Q: The target is a CdiI immunity protein domain-containing protein from Alphaproteobacteria: MRASPEFLKFGRWFMQDISGGAPTLDEMYDFVLNLFRGEERVRLRQFIDRALREASDETLKGLWKETDADIYFPTAQDLRAFLTGARDRL

The starting antibody Fv is: VH: EVQLVESGGGLVQPGGSLRLSCVASGLSIDGKTFSWVRQAPGKGLEWVSAISNINDKTYYSDSVKGRFTISRDSSMNTLYLQMDSLRVEDTAVYFCARIVFSLDFFGIVFKPFFEYWGQGTLVTVSS VL: QSVVTQPPSVSAAPGQKVTISCSGGSFNDDDHYVSWYQQLPGTAPKLLIYDSSKRYSGIPDRFSGSKSGTSATLDITGLQTGDEADYYCGTSDKSTSEDVFGGGTKLTVL

Modelled complex:
């Protein structure tokens, strides 16, 4: 399974203030997910949903690594919970 | 392969200025968090400055605040540290480093760490 | 101002285990974490451990980290002569959100 263009865009736009006073996770979801409209939003949701159903833990970590995001998930469980939160908002 | 290469170090008198550069390869610096960390001869690591992935917000340790300026030029894939009003105690090897954040999703905390480091450039401040 | 404390030196024979501690008065159990860095002589630091206990990619499992209360440890087992280095813990100062390093620990393999 390879990261879709929408998933790459999704991961690359997640941002975090170094001070630790950054927006809540919900605010970060709102910022990033509101960049996706119409068919692009549908394709993103479909990709995340498929990845959660079908990808192994290693495959899923690989997909996230493809995004080159600043955010690192210590466990696949953390990553799955994060992606579930994103899908449920789409 | 990610590589960070610092340059611009050298010998300068107290009160002088230098600009350090950090050129990245294998990694775009645009929208990412980077830091300068220094090490005085025979001493430990000291955090100096950071530039955030959010709106290029900048941070400085108290020891350099008002004298040093961190910036980036995404078109050159280069991070800078402008050092003004240099003091003898600024003598050190200066490293640039990429910061990433570990997210404990269930703990709701973002935890920074220094993933990639350059090899450093020496700044000597001496009369 | 936060002070992050490490022992200045530790030593052990090849094949043995050492433990390097990291502690500070600004640690908070719920919000606190450490990272560990190896600096071989004349080189840049290299990430070993992040999030107190997670090994970075490519780091052998003879390096391990843990955290308890306001203290963190780096354990190195099966010591090799190539492990002689300075070891630093890093954390954030909760009052300023600035990064802070411990004073470093010199490991000698005798």
């Amino acid at each position: 399974m390879r990261a879709s263009p929408e998933f790459l865009k999704f991961g690359r736009w997640f941002m975090q203030d170094i001070s630790g006073g950054a927006p809540t996770l919900d605010e970060m979801y709102d910022f990033v997910l509101n960049l996706f409209r119409g068919e692009e939003r549908v394709r993103l949701r479909q990709f995340i949903d498929r990845a959660l159903r079908e990808a192994s833990d290693e495959t899923l970590k690989g997909l996230w690594k493809e995004t080159d995001a600043d955010i690192y998930f210590p466990t696949a469980q953390d990553l799955r919970a994060f992606l579930t939160g994103a899908r449920d908002r789409l | 392969e990610v590589q960070l290469v610092e340059s611009g170090g050298g010998l300068v008198q107290p009160g002088g200025s230098l600009r350090l550069s950090c050129v990245a390869s294998g990694l775009s610096i645009d929208g990412k968090t980077f830091s300068w960390v220094r090490q005085a001869p025979g001493k430990g690591l000291e955090w100096v400055s950071a530039i955030s992935n959010i709106n290029d917000k900048t941070y400085y340790s108290d020891s350099v605040k008002g004298r040093f300026t961190i910036s980036r030029d995404s078109s050159m894939n280069t991070l800078y540290l402008q050092m003004d009003s240099l003091r003898v105690e600024d003598t050190a090897v200066y490293f640039c480093a990429r910061i990433v954040f570990s997210l404990d999703f269930f703990g709701i905390v973002f935890k920074p760490f220094f993933e990639y480091w350059g090899q450093g450039t020496l700044v000597t401040v001496s009369s | 101002q936060s002070v992050v404390t490490q022992p200045p030196s530790v030593s052990a024979a090849p094949g043995q285990k050492v433990t390097i501690s990291c502690s500070g008065g600004s640690f908070n159990d719920d919000d606190h974490y450490v990272s560990w860095y190896q600096q071989l002589p004349g080189t840049a630091p290299k990430l070993l451990i992040y999030d107190s206990s997670k090994r970075y990619s490519g780091i052998p499992d003879r390096f391990s980290g843990s955290k308890s209360g306001t203290s963190a440890t780096l354990d190195i087992t099966g010591l090799q002569t190539g492990d002689e280095a300075d070891y630093y813990c890093g954390t954030s100062d909760k009052s300023t959100s600035e990064d802070v390093f411990g004073g470093g620990t010199k490991l000698t393999v005798l």

Where is the site?

A: It spans target loop residues around Met15 to Ser19 and Asp68 to Thr75, plus nearby helices. Antibody residues are labelled heavy or light and numbered sequentially along each chain; all others are the target's. Structures and binding changes alike are computed, not measured.

Q: How does heavy alanine 50 to serine, serine 52 to threonine and valine 100 to proline stack up against the start?

A: Behind it in predicted binding. Neither design can be placed reliably on the target, so contacts cannot explain these CDR-H2 and CDR-H3 changes.

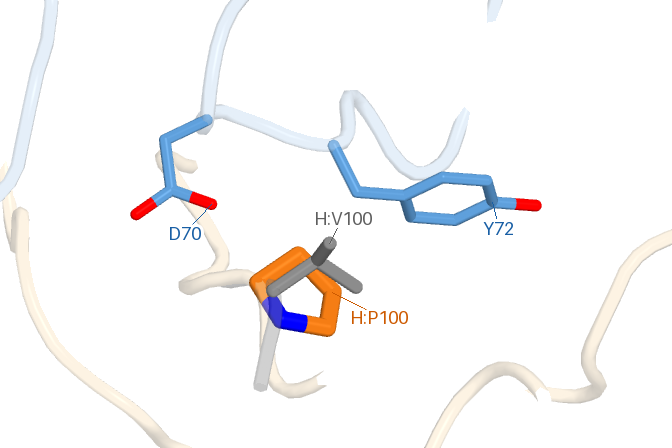
Heavy valine 100 to proline with target Asp70 and Tyr72; close-ups show old side chains gray, new ones orange and target residues blue. Dashes in these pictures mark polar contacts in a single prediction; the text goes by what most predictions agree on, which may be fewer bonds.

Q: Rate heavy isoleucine 54 to threonine, serine 102 to aspartate and phenylalanine 113 to serine: helps, hurts or neutral?

A: Hurts, by prediction. CDR-H2 and CDR-H3 become more polar, but without a dependable pose the cause is unknown.

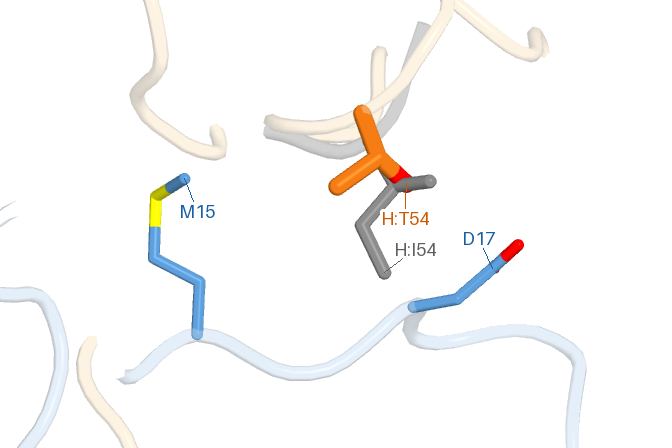
Heavy isoleucine 54 to threonine with target Met15 and Asp17, the old binder overlaid on the new pose.

Q: Heavy lysine 32 to isoleucine, tyrosine 59 to glycine and phenylalanine 101 to alanine: keep or toss?

A: Either; predicted binding hardly moves, so the start stays the baseline. With both poses uncertain, this says little about the lost aromatic rings.

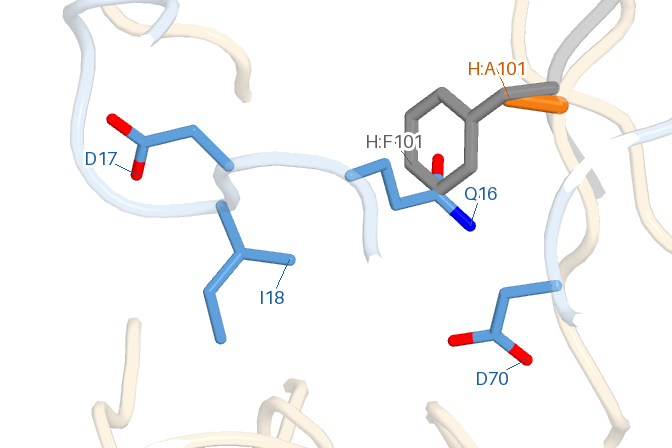
Heavy phenylalanine 101 to alanine with target Gln16, Asp17, Ile18 and Asp70.

Q: How does heavy serine 52 to threonine with phenylalanine 110 to asparagine compare?

A: It is predicted to trail the baseline. CDR-H3 loses a hydrophobic ring, but there are still no trustworthy contacts to interpret.

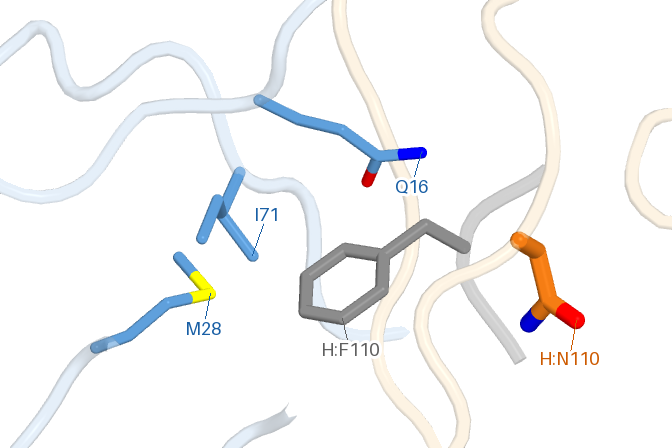
Heavy phenylalanine 110 to asparagine with target Gln16, Met28 and Ile71.

Q: Does heavy glutamate 115 to aspartate with light lysine 54 to tyrosine help or hurt?

A: It helps predicted binding and becomes the baseline. A credible pose emerges: heavy Asp115 in CDR-H3 hydrogen-bonds to Tyr72, and light Tyr54 in CDR-L2 rests against Pro74 and Thr75. A ring plausibly suits proline better than a charged lysine does, though either mutation could be responsible.

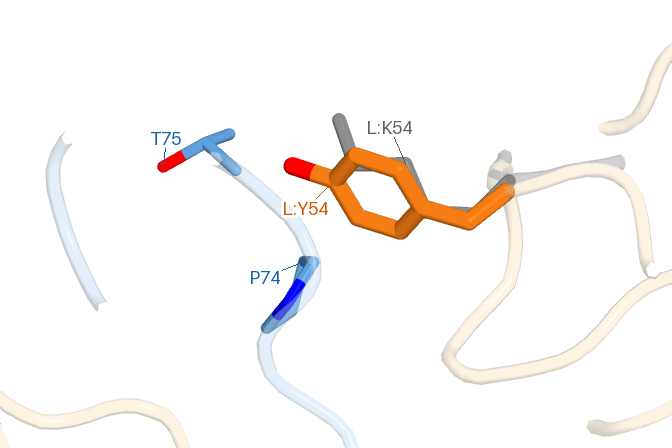
Light lysine 54 to tyrosine with target Pro74 and Thr75.

Q: Keep or toss heavy valine 100 to phenylalanine with leucine 103 to asparagine?

A: Toss; predicted binding falls sharply and the pose becomes unreliable. In the baseline, heavy Val100 lies against Asp70 and Tyr72, while heavy Leu103 contacts Ile71 and Phe73 and pairs backbones with Tyr72. Crowding at the first position or polarity at the second could disrupt this stretch.

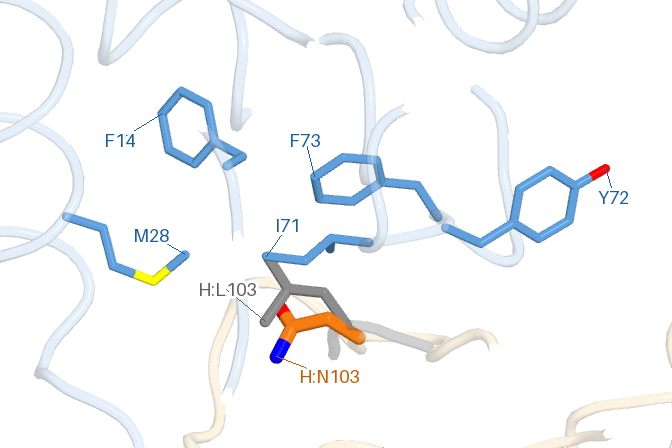
Heavy leucine 103 to asparagine with target Ile71, Tyr72 and Phe73.

Q: How does light tyrosine 56 to serine with serine 97 to threonine stack up?

A: Roughly level in the model, so the baseline stands. Light Ser56 gives up the ring's contact with Tyr72. Light Thr97, in CDR-L3, still touches Ser19 but loses the hydrogen bond to its backbone. Both lost interactions appear secondary.

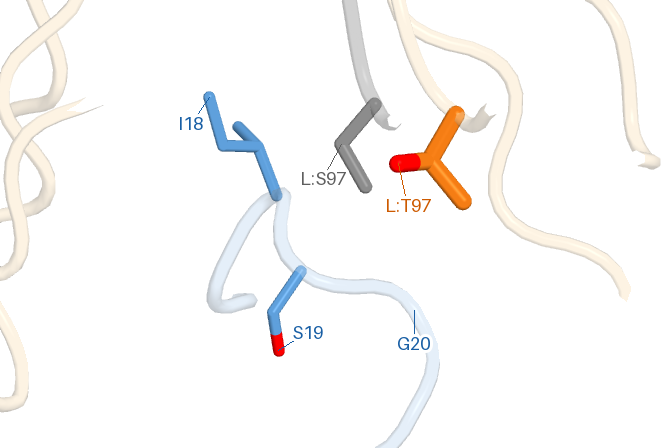
Light serine 97 to threonine with target Ile18, Ser19 and Gly20.

Q: What is the rating for heavy serine 52 to isoleucine with asparagine 53 to threonine?

A: Predicted neutral, and not carried forward. Where serine only grazed Asp17 and Ile18, heavy Ile52 settles against both and Met15. However, heavy Thr53 loses asparagine's Met15 contact and Asp70 hydrogen bond, and heavy Ile54 leaves Asp17. Gains and losses may cancel.

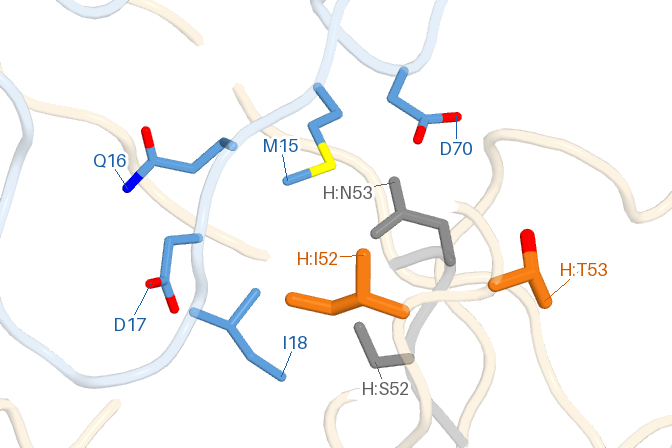
Heavy serine 52 to isoleucine and asparagine 53 to threonine with target Met15, Asp17, Ile18 and Asp70.

Q: Heavy arginine 98 to aspartate, phenylalanine 101 to asparagine and phenylalanine 110 to histidine: keep or toss?

A: Toss; computed binding worsens, with no convincing pose. The baseline's heavy Arg98 forms a salt bridge with Asp68, which aspartate would probably repel. Heavy Phe101 covers Gln16, Ile18 and Ile71, and heavy Phe110 covers Gln16, Met28 and Ile71. Polar replacements likely suit this largely hydrophobic patch poorly.

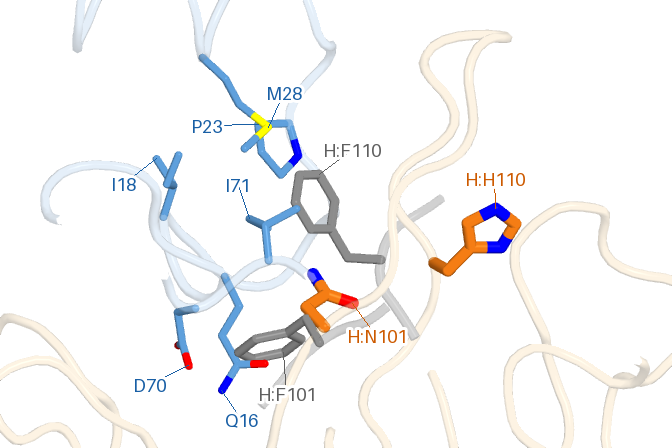
Heavy phenylalanine 101 to asparagine and phenylalanine 110 to histidine with target Gln16, Ile18, Met28 and Ile71.

Q: Where does heavy serine 102 to leucine with phenylalanine 106 to aspartate land?

A: Far behind in predicted binding, and its placement is uncertain. Heavy Ser102 only brushes Tyr72 and Pro74, yet leucine may not fit there. Heavy Phe106 leans on helical Ala81, a nonpolar partner with nothing to offer a charge.

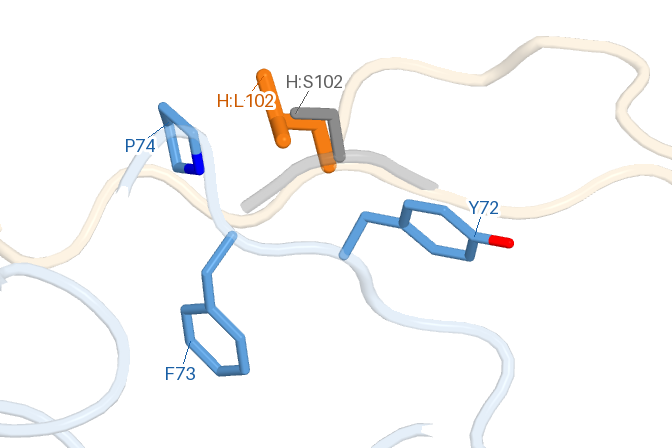
Heavy serine 102 to leucine with target Tyr72, Phe73 and Pro74.

Q: Rate heavy lysine 32 to arginine with light aspartate 51 to tyrosine.

A: Hurts, the model says, and the pose is no longer dependable. Heavy Lys32 in CDR-H1 hydrogen-bonds to the Asp68 backbone, while light Asp51 just skims Pro74. Tyrosine may be too bulky there, but the pair cannot be separated.

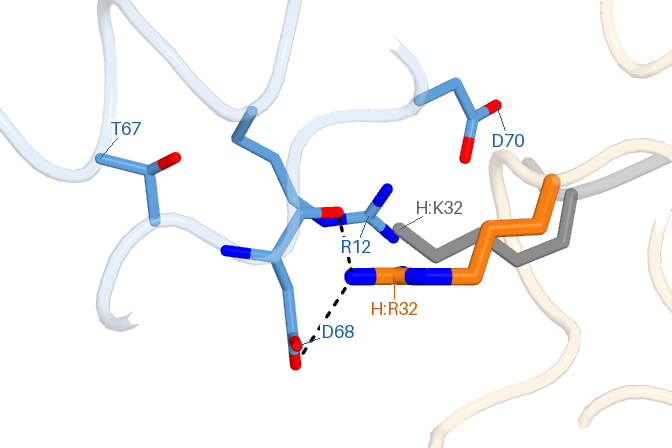
Heavy lysine 32 to arginine with target Arg12, Asp68 and Asp70.

Q: Is heavy tyrosine 59 to leucine with leucine 103 to valine one to keep?

A: No; predicted binding worsens and the pose is doubtful. Heavy Tyr59 in CDR-H2 contacts Ile18 and Ser19 and makes a hydrogen bond to Asp17, which leucine's side chain cannot. The shorter heavy Val103 may also fall short of Ile71 and Phe73.

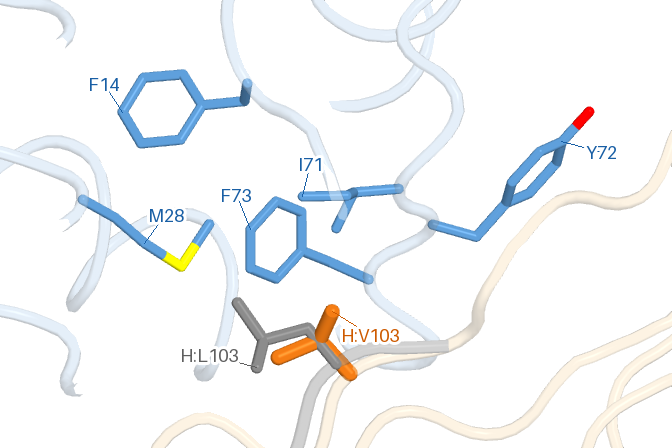
Heavy leucine 103 to valine with target Ile71, Tyr72 and Phe73.

Q: How does heavy lysine 32 to arginine with isoleucine 108 to aspartate stack up?

A: Ahead in predicted binding, making it the baseline. Heavy Arg32 keeps the Asp68 backbone bond and adds a salt bridge to Asp70, despite nearing the positive Arg12. Heavy Asp108 retains little of isoleucine's Leu25 contact, and heavy Phe101 gains Asp17. The salt bridge is a plausible cause, though arginine's opposite result in the earlier variant shows that the accompanying mutation matters.

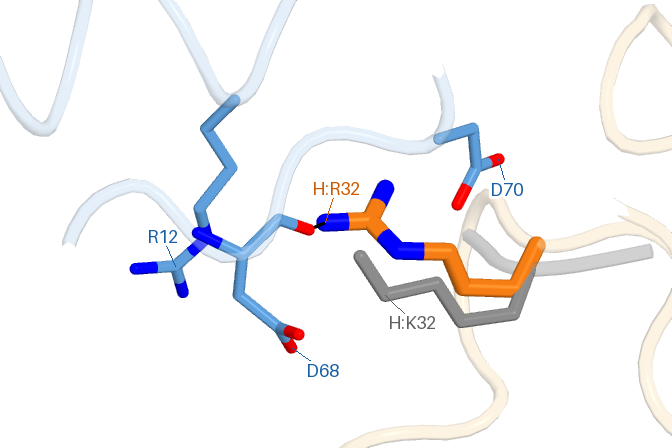
Heavy lysine 32 to arginine with target Arg12, Asp68 and Asp70.

Q: Heavy aspartate 30 to glutamate, asparagine 55 to arginine and leucine 103 to phenylalanine: helps, hurts or neutral?

A: Helps greatly, by prediction, and all three enter the baseline. Heavy Glu30 reaches Trp13 and makes a backbone hydrogen bond to Arg12, where aspartate had no lasting contact. Heavy Phe103 trades Ile71 for Leu25 while keeping Phe73 and the Tyr72 backbone pairing, so the larger ring seems to fit this hydrophobic patch. Heavy position 55 stays unengaged.

Elsewhere, heavy Arg32 bonds to the Arg12 backbone, heavy Ile54 meets Pro23, and heavy Phe105 makes a backbone hydrogen bond to Asp78. No single mutation can claim the gain.

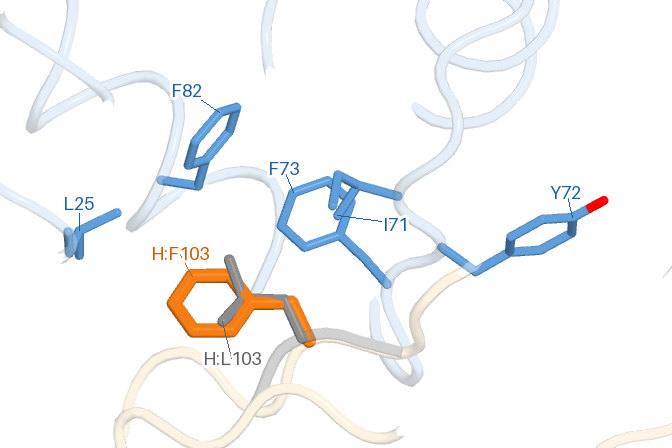
Heavy leucine 103 to phenylalanine with target Leu25, Ile71, Tyr72 and Phe73.

Q: Keep or toss heavy tyrosine 59 to phenylalanine with phenylalanine 106 to isoleucine?

A: Toss; predicted binding is much worse. Lacking the hydroxyl, heavy Phe59 touches Ile18 and Ser19 but loses the Asp17 hydrogen bond. Heavy Ile106 lets go of Gln77, Asp78 and Ala81, suggesting that this helix needs the ring's breadth. Heavy Glu30 also leaves Trp13, and heavy Ile54 leaves Pro23. A regained salt bridge from heavy Arg98 to Asp68 does not compensate.

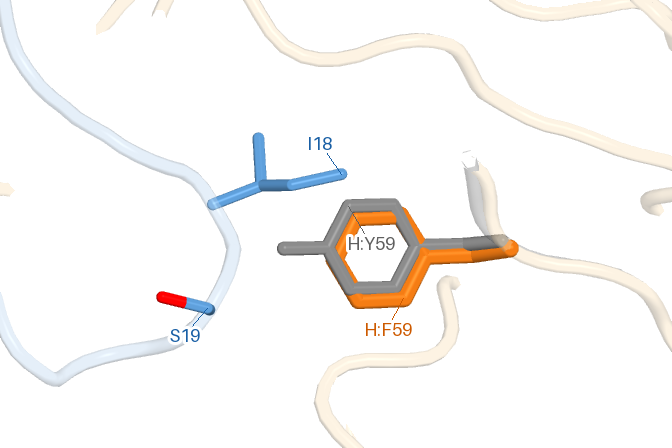
Heavy tyrosine 59 to phenylalanine with target Ile18 and Ser19, the old binder overlaid on the new pose.

Q: How does heavy glutamate 30 to arginine with serine 52 to threonine compare with the baseline?

A: Behind it in computed binding. Heavy Arg30 loses both Arg12 and Trp13, perhaps through repulsion from Arg12. Heavy Thr52 touches Asp17 without the hydrogen bond that serine makes in this baseline.

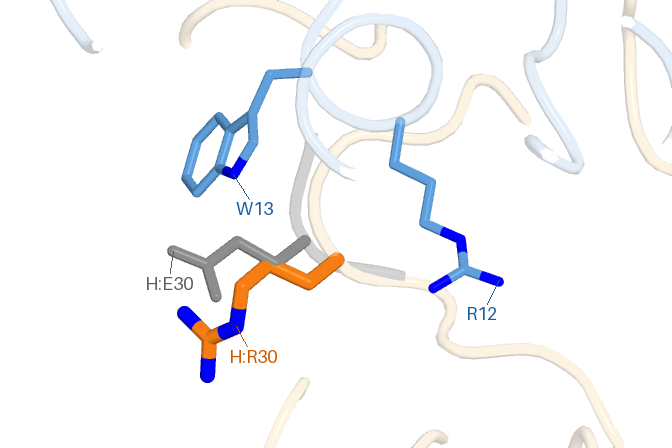
Heavy glutamate 30 to arginine with target Arg12 and Trp13.

Q: Which design comes out best?

A: The one carrying heavy Glu30, Arg32, Arg55, Phe103, Asp108 and Asp115, with light Tyr54: VH: EVQLVESGGGLVQPGGSLRLSCVASGLSIEGRTFSWVRQAPGKGLEWVSAISNIRDKTYYSDSVKGRFTISRDSSMNTLYLQMDSLRVEDTAVYFCARIVFSFDFFGDVFKPFFDYWGQGTLVTVSS VL: QSVVTQPPSVSAAPGQKVTISCSGGSFNDDDHYVSWYQQLPGTAPKLLIYDSSYRYSGIPDRFSGSKSGTSATLDITGLQTGDEADYYCGTSDKSTSEDVFGGGTKLTVL

It is predicted to bind far better than the start, with moderate confidence in the interface.

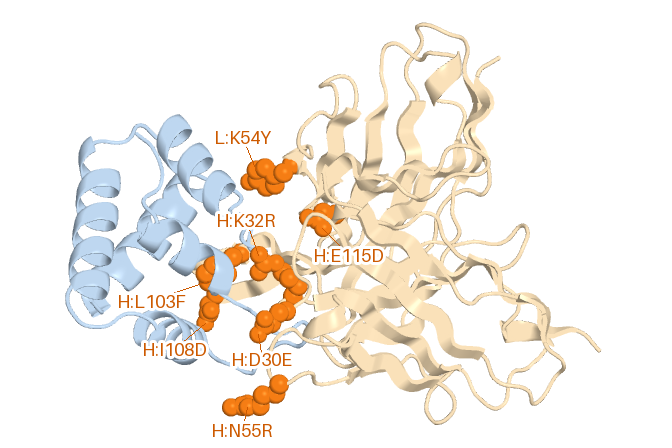
The final complex, target pale blue and binder pale orange, with side chains that differ from the start as orange spheres.

Q: What does this target want from a binder?

A: The predictions favor an aromatic CDR-H3 whose backbone pairs with Asp70 and Tyr72 through heavy Phe101 and Phe103. Those rings, with heavy Phe110, cover Ile18, Leu25, Met28, Ile71 and Phe73, while heavy Phe105 and Phe106 lie along the helix around Ala81.

Around that core, they favor matched polar groups: heavy Arg32 by Asp68 and Asp70, heavy Glu30 by Arg12, the heavy Ser52 and Tyr59 hydroxyls at Asp17, and heavy Asp115 at Tyr72. Light Tyr54 supplies a ring against Pro74.

They argue against smaller or polar replacements in the aromatic core, losing the heavy Tyr59 hydroxyl, reversing charge at heavy 30 or 98, and adding bulk at heavy 100, heavy 102 or light 51. Since every variant combines mutations, each preference remains an inference.